Researcher: The target is a MarR family transcriptional regulator from Myxococcota, possibly just one domain of it: MSTNDKAVAAHVLRHLARAHAKGRATRLDQLASDIGVRREDVRGVVTSLDAEGHVDARRMRLTMTGFALAASMRECHLASVRIPAPPPSQLHVA

The starting design is a 90-residue minibinder: SEEEEEEFTEEEKKKLKEVKAIIEEAKDRKKTAEKLEKAYKEAKAKGFSPKLLEMIEALRRIFASPFYQPYPNEKNIERIIKVFEKAFNQ

Predicted structure:
């Protein structure tokens, strides 16, 4: 798992914890938009978190251990995550 | 009703202190997970409450996980424990 994937995972955990506190449902596309990353990157991270037992990907909810991880990061500054790059045909690349 | 559940017995509190110490001294997630598994087996053999057993197992899963990034310290450990206490009271 890449360093960027771990940073995205931290943002996912925090977002889901905050959504739960507000009684709000979370959708994958909304999660990606709110964090500022590609949907595919968030999907992969959510899948990995589900495989580790921290997220229920079908319900888009934290498990008990997911809430614990989020709580352990409550006062931490989360690393910046990369904004999704547009397709190369749209990008002005050197 | 949801009466005040008695907190852990003194012997259980001592075991929890041992668990917290294992986590605070953690330098290696695999070795920490192994120590927590041993603590779980000891607590089970002594007939400690299901609540304590579940807490130790949940802590083991967190510290075995590649997603745990903060350095263990007393404040983070207490936050994790409070999550589990709330979950059991729901």
């Amino acid at each position: 798992m890449s360093t960027n994937d771990k940073a995205v995972a931290a943002h996912v955990l925090r977002h889901l914890a905050r959504a739960h506190a507000k009684g709000r449902a979370t959708r994958l596309d909304q999660l990606a938009s709110d964090i500022g990353v590609r949907r595919e990157d968030v999907r992969g991270v959510v899948t990995s978190l589900d495989a580790e037992g921290h997220v229920d990907a079908r319900r888009m909810r934290l498990t008990m251990t997911g809430f614990a991880l989020a709580a352990s990061m409550r006062e931490c500054h989360l690393a910046s995550v990369r904004i999704p790059a547009p397709p190369p045909s749209q990008l002005h690349v050197a | 009703s949801e009466e005040e559940e008695e907190e852990f017995t003194e012997e259980e509190k001592k075991k929890l202190k041992e668990v917290k110490a294992i986590i605070e001294e953690a330098k290696d997630r695999k070795k920490t997970a192994e120590k927590l598994e041993k603590a779980y087996k000891e607590a089970k053999a002594k007939g400690f409450s299901p609540k304590l057993l579940e807490m130790i197992e949940a802590l083991r899963r967190i510290f075995a996980s590649p997603f745990y990034q903060p350095y263990p310290n007393e404040k983070n450990i207490e936050r994790i424990i409070k999550v589990f206490e709330k979950a059991f009271n729901q």

Where do they meet?

Modeller: On a mostly helical face of the target. The binder's loop from S65 to Q69 lies against target K6, A9, S48, L49, E52, H54 and L69. Binder helix 3 reaches target G53 and T65, while helix 4 runs along the target's stretch from M64 to E75. Every structure and effect on binding here is computed, not measured.

Researcher: Does P70→R in the binder's loop give the target a stronger partner?

Modeller: Yes, a stronger one is predicted. Neither proline nor arginine keeps a steady contact with the target, but binder I62 now packs against target L69. Removing the rigid proline may let the loop settle differently. This mutant becomes the working design.

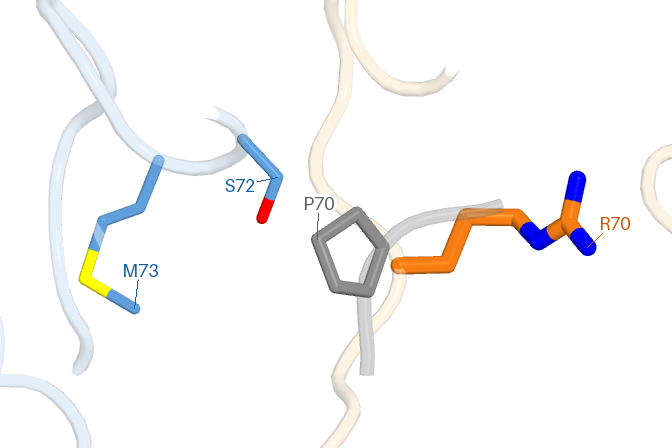
P70→R near target S72 and M73, with the old side chain gray, the new one orange and target residues blue. The close-ups each come from a single predicted structure, whose polar contacts are dashed; the text goes by what most predictions agree on, which may be fewer bonds.

Researcher: Is the interaction likely to be reinforced by P66→G?

Modeller: No, likely badly undermined. The loop proline rests against target M1 and E52, and with glycine no reliable binding arrangement emerges. Glycine offers no side chain and frees the backbone, which could cost both packing and loop shape.

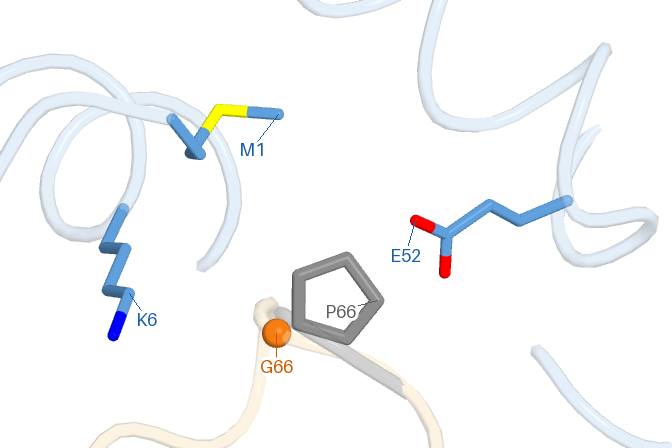
P66→G with target M1, K6 and E52.

Researcher: Which binds more tightly, Y71→E + I80→L or the working design?

Modeller: The working design, by a wide predicted margin. Loop residue Y71 lies against target M73, C76 and L78, and I80 on helix 4 against target A68 and S72. The mutant cannot be placed with confidence. A charge beside greasy side chains could be costly, but so could reshaping position 80.

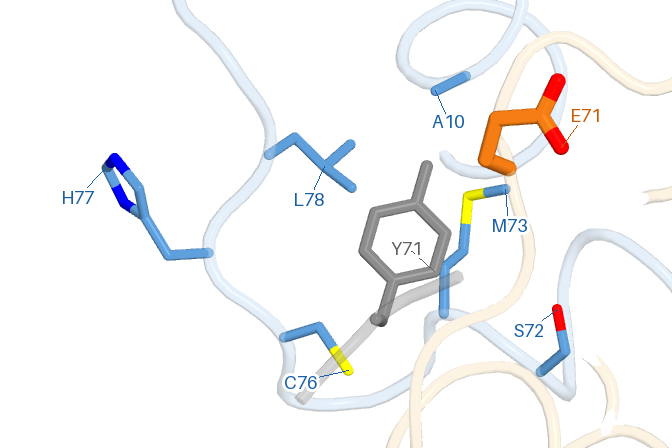
Y71→E, with the mutant laid onto the earlier design's pose, beside target A10, S72, M73, C76, H77 and L78.

Researcher: Would N76→L make a stronger partner?

Modeller: No, a far weaker one in the prediction. N76, on helix 4, hydrogen-bonds to the backbone of target S72. Leucine is similar in size but cannot make that bond, which may be why the docking becomes uncertain.

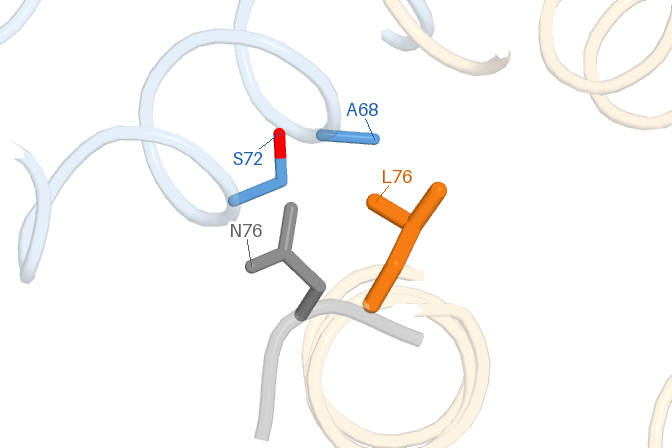
N76→L with target A68 and S72.

Researcher: Does Y71→M reinforce the interaction?

Modeller: No, it is expected to undermine it severely. Methionine keeps target M73 but trades C76 and L78 for A9 and A10. Binder I62 loses target L69, P66 loses target M1, and N76 loses its hydrogen bond. The flexible side chain seems to accompany a shift across the interface.

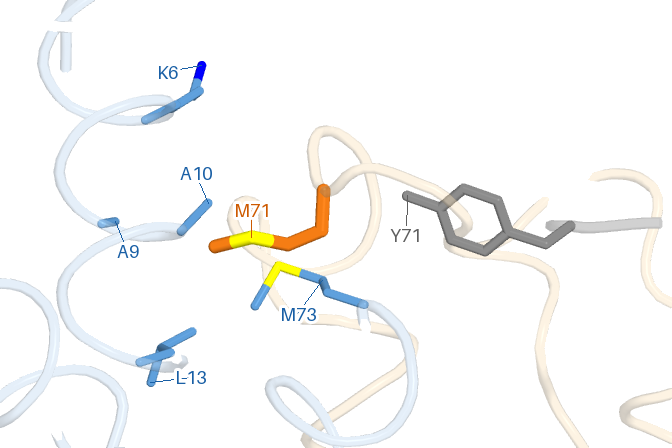
Y71→M, with the old binder laid onto the new pose, beside target K6, A9, A10, L13 and M73.

Researcher: How does S65→D + F84→Y compare with the working design?

Modeller: The working design is predicted to bind much more tightly. Loop residue S65 hydrogen-bonds to target H54, and F84 on helix 4 covers target M64, T65 and A68. The mutant finds no convincing fit. Aspartate may be repelled by target E52, or the tyrosine hydroxyl may be awkward to bury; the pair cannot separate these.

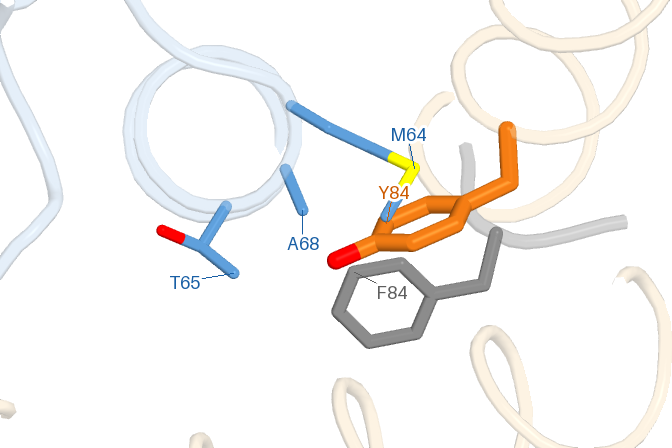
F84→Y with target M64, T65 and A68.

Researcher: Does the target get a stronger partner from R61→Q + Q69→N?

Modeller: No, an equivalent one is predicted. Position 61, on helix 3, only grazes target T65 either way. The shorter asparagine drops Q69's hydrogen bond to the backbone of target K6, and binder I62 loses target L69. Neither contact appears essential here, but the working design stays.

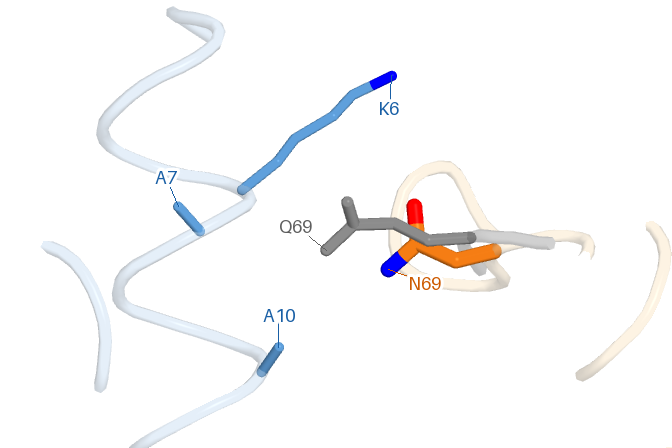
Q69→N with target K6, A7 and A10.

Researcher: Is Y68→W + I80→V likely to reinforce the interaction?

Modeller: No, likely to weaken it greatly. Loop residue Y68 leans on target L69, and I80 on target A68 and S72, while the mutant has no dependable placement. Tryptophan might crowd the loop, or valine might leave a gap under the helix.

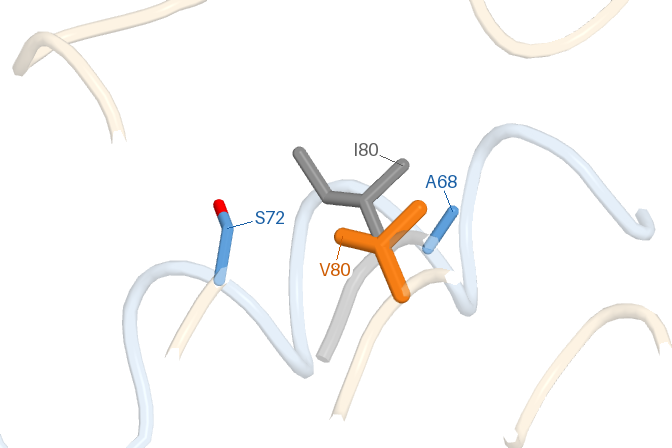
I80→V with target A68 and S72.

Researcher: Between P66→H + F67→I and the working design, which holds on more tightly?

Modeller: The working design, by far, in the prediction. Binder F67 spans target M1, A9, S48, L49, E52 and H54, and isoleucine misses A9 and H54. Histidine replaces the proline's packing with a backbone hydrogen bond to target E52, which binder S65 also bonds to. Meanwhile Q69 loses its bond to target K6, and Y71 loses target C76. The new polar contacts apparently cannot make up for the losses.

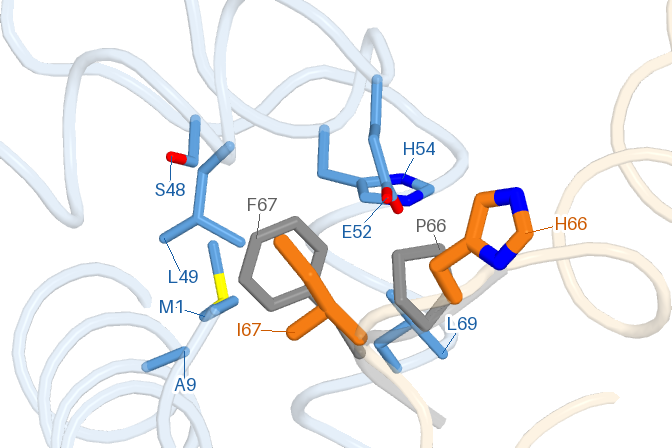
P66→H + F67→I with target M1, A9, S48, L49, E52, H54 and L69.

Researcher: Does N73→H make the binder a stronger partner?

Modeller: No, the two are modelled as about equal. This loop asparagine just brushes target S72 and C76. Histidine packs against C76, seemingly too peripheral a gain to matter, so it is not kept.

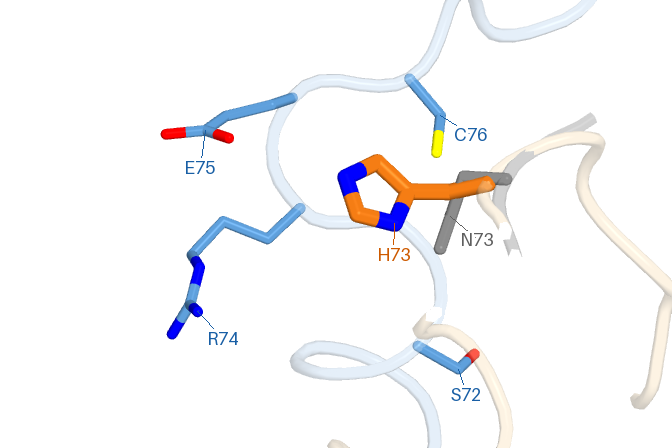
N73→H with target S72, R74, E75 and C76.

Researcher: Would Y71→F reinforce the interaction?

Modeller: No, it is likely to undermine it heavily. Only the hydroxyl is removed, yet no trustworthy complex forms. Tyrosine's packing against target M73, C76 and L78 does not explain that, since phenylalanine has the same ring.

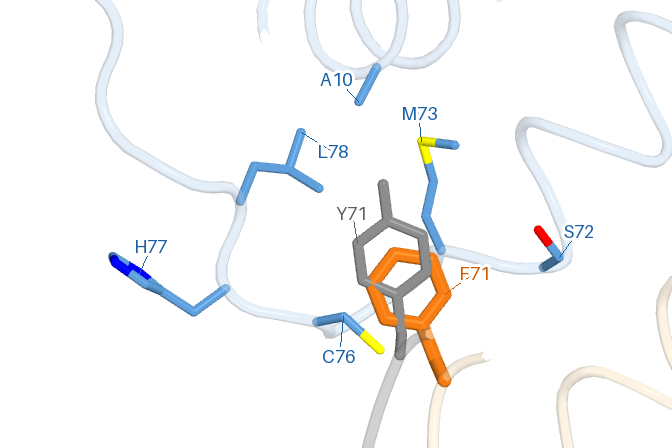
Y71→F with target A10, S72, M73, C76, H77 and L78.

Researcher: Which is tighter, S65→Y or the working design?

Modeller: The working design is expected to be far tighter. Serine hydrogen-bonds to target H54 from close range, whereas the tyrosine mutant's position is unresolved. There may be no room for a ring there.

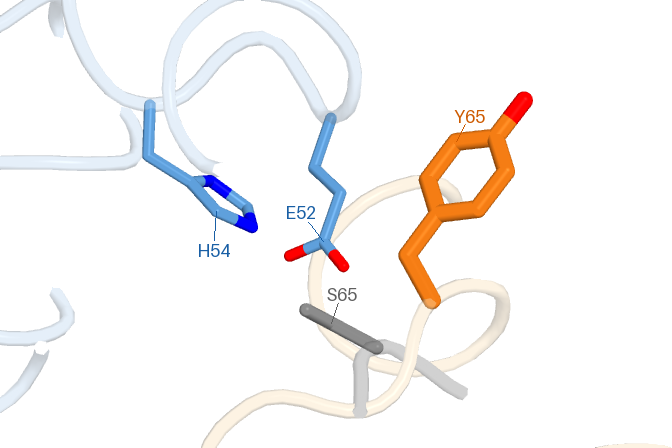
S65→Y with target E52 and H54.

Researcher: Does F84→I give the target a stronger partner?

Modeller: Yes, a much stronger one is predicted. Phenylalanine touches target M64, T65 and A68, and isoleucine only M64, but binder R61 gains a hydrogen bond to the backbone of target E52. A more compact hydrophobic side chain may let the helices seat better. The mutation joins P70→R in the working design.

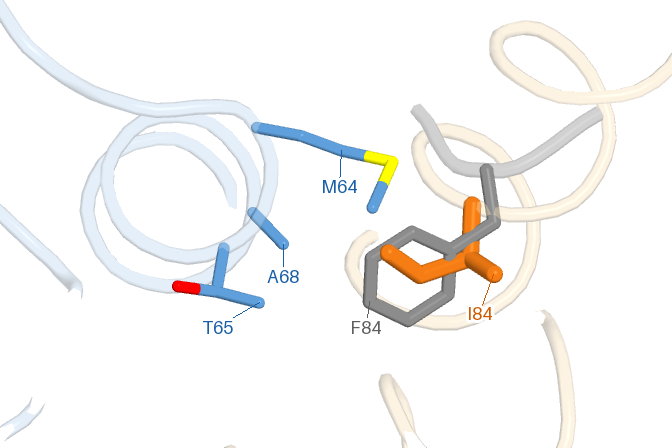
F84→I with target M64, T65 and A68.

Researcher: Is the interaction likely to be reinforced by R61→Q + I84→K?

Modeller: No, likely sharply undermined. Glutamine packs against target T65 and gives up the bond to E52, while lysine moves from target M64 to F67. Binder A87 also loses M64, and R79 loses its contacts with target A71 and the R74 backbone. A charge may suit the M64 patch poorly, but R61→Q, though tolerated in an earlier pair, now removes a hydrogen bond too.

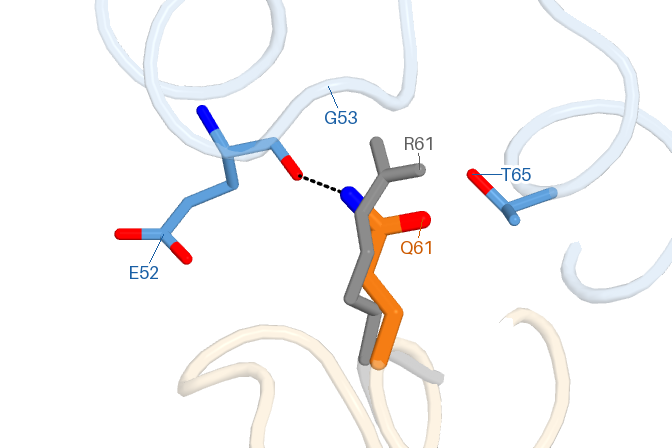
R61→Q with target E52, G53 and T65.

Researcher: How does N73→Y compare with the working design?

Modeller: The working design wins by a large predicted margin. Asparagine's faint touch on target S72 and C76 gives way to no lasting contact, and binder R61 loses its bond to target E52. Histidine was tolerated here, so the larger ring may be shifting the binder, though the local contacts explain little.

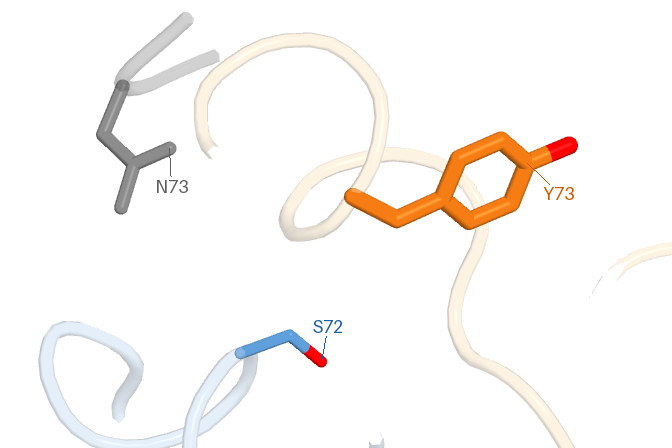
N73→Y, with the old binder laid onto the new pose, beside target S72.

Researcher: Would S65→A make a stronger partner?

Modeller: No, a much weaker one is expected. Alanine cannot hydrogen-bond to target H54 and hardly reaches it. Binder P66 loses target M1, and binder F67 slides from target S48 and E52 toward K6. So smallness is not enough, and the serine hydroxyl probably positions the loop.

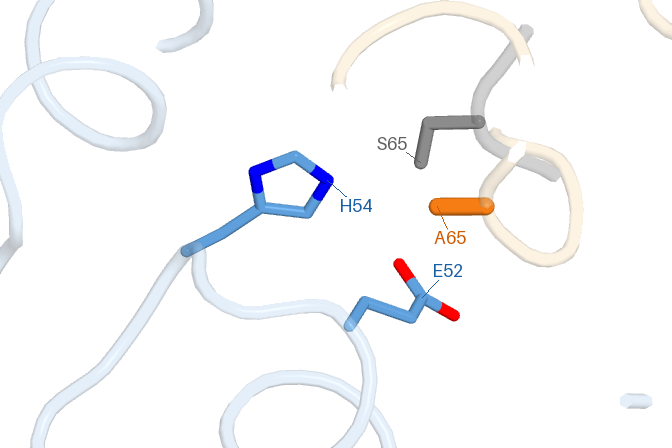
S65→A with target E52 and H54.

Researcher: Does I62→W reinforce the interaction?

Modeller: No, it is predicted to undermine it considerably. On helix 3, isoleucine meets target T65 and L69, whereas tryptophan meets A68, L69 and S72. Binder R61 loses its bond to target E52, Y68 loses target L69, and Y71 loses target C76. The bulky ring may be wedging its neighbours away.

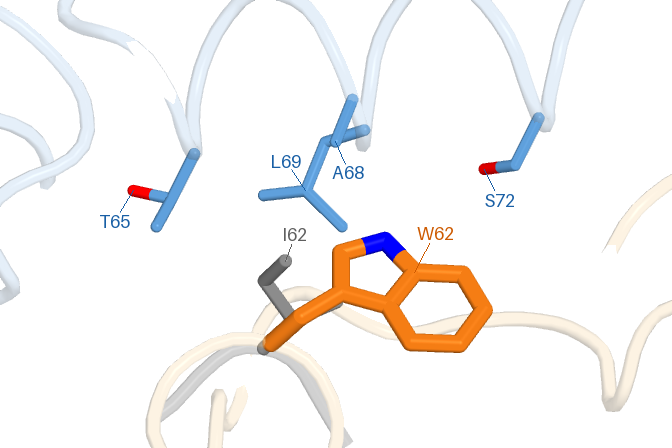
I62→W with target T65, A68, L69 and S72.

Researcher: Which binds more tightly, S65→H or the working design?

Modeller: The working design, with a large computed advantage. Serine's bond to target H54 gives way to a complex with no clear arrangement. Histidine can hydrogen-bond, so, taken with the other substitutions, this position seems to need a very small polar group.

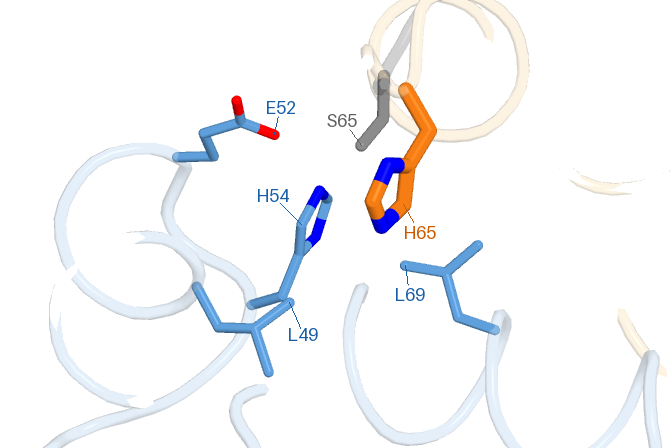
S65→H with target L49, E52, H54 and L69.

Researcher: Does I62→V + Y68→A give the target a stronger partner?

Modeller: Yes, a stronger one is predicted, and both mutations are kept. Valine retains target T65 and L69 and adds A68. Alanine only skims target K6 and L69, where tyrosine packed against L69. Binder S65 now reaches target L69, Q69 reaches M73, and P72 reaches S72, although Y71 leaves target M73, C76 and L78. Less bulk may let the surfaces close together, but neither mutation can be credited alone.

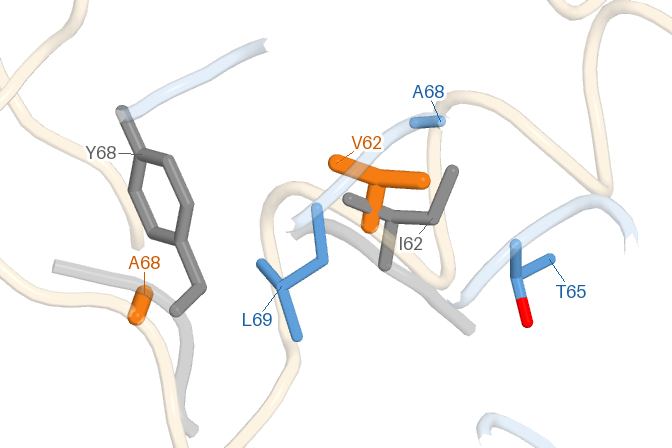
I62→V + Y68→A with target T65, A68 and L69.

Researcher: Which design is best overall?

Modeller: The one carrying I62→V + Y68→A + P70→R + F84→I. It has a confidently modelled interface and is predicted to bind far better than the start: SEEEEEEFTEEEKKKLKEVKAIIEEAKDRKKTAEKLEKAYKEAKAKGFSPKLLEMIEALRRVFASPFAQRYPNEKNIERIIKVIEKAFNQ

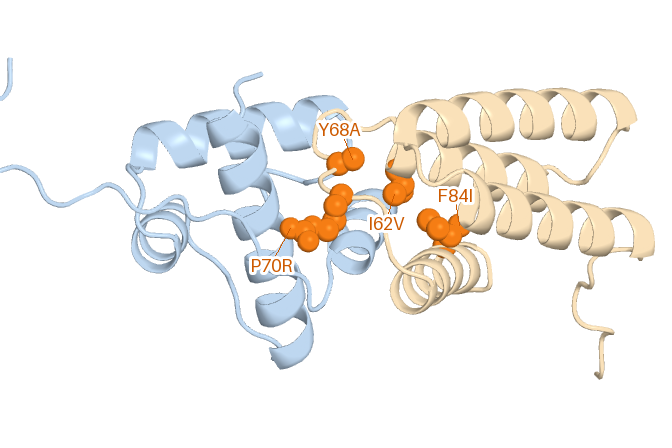
The final complex, with the target pale blue, the binder pale orange and side chains that differ from the start as orange spheres.

Researcher: What does this target want from a binder?

Modeller: In the binder's loop, the predictions favor serine at 65 to bond with target H54, proline at 66 against target E52, and F67 spread between target A9, L49 and H54, though that ring was only changed in a pair. They prefer arginine to proline at 70. Tyrosine beats the alternatives tried at 71, yet its target contacts vanish in the best design, so its role is unclear.

On the helices, they favor modest hydrophobic side chains, V62, I80, V83 and I84, over the target's M64 to L69 surface, with valine at 62 accompanied by alanine at 68. Polar links flank this patch: binder R61 bonds to the backbone of target E52, N76 to that of target S72 and R74, and R79 forms a salt bridge with target E75.

They disfavor large rings at binder positions 62, 65 and 73, glycine at 66, and nonpolar replacements for S65 or N76. Charges at 65, 71 and 84 also look unfavorable, though each came with another mutation. Overall, the predictions favor compact packing around a few well-placed hydrogen bonds.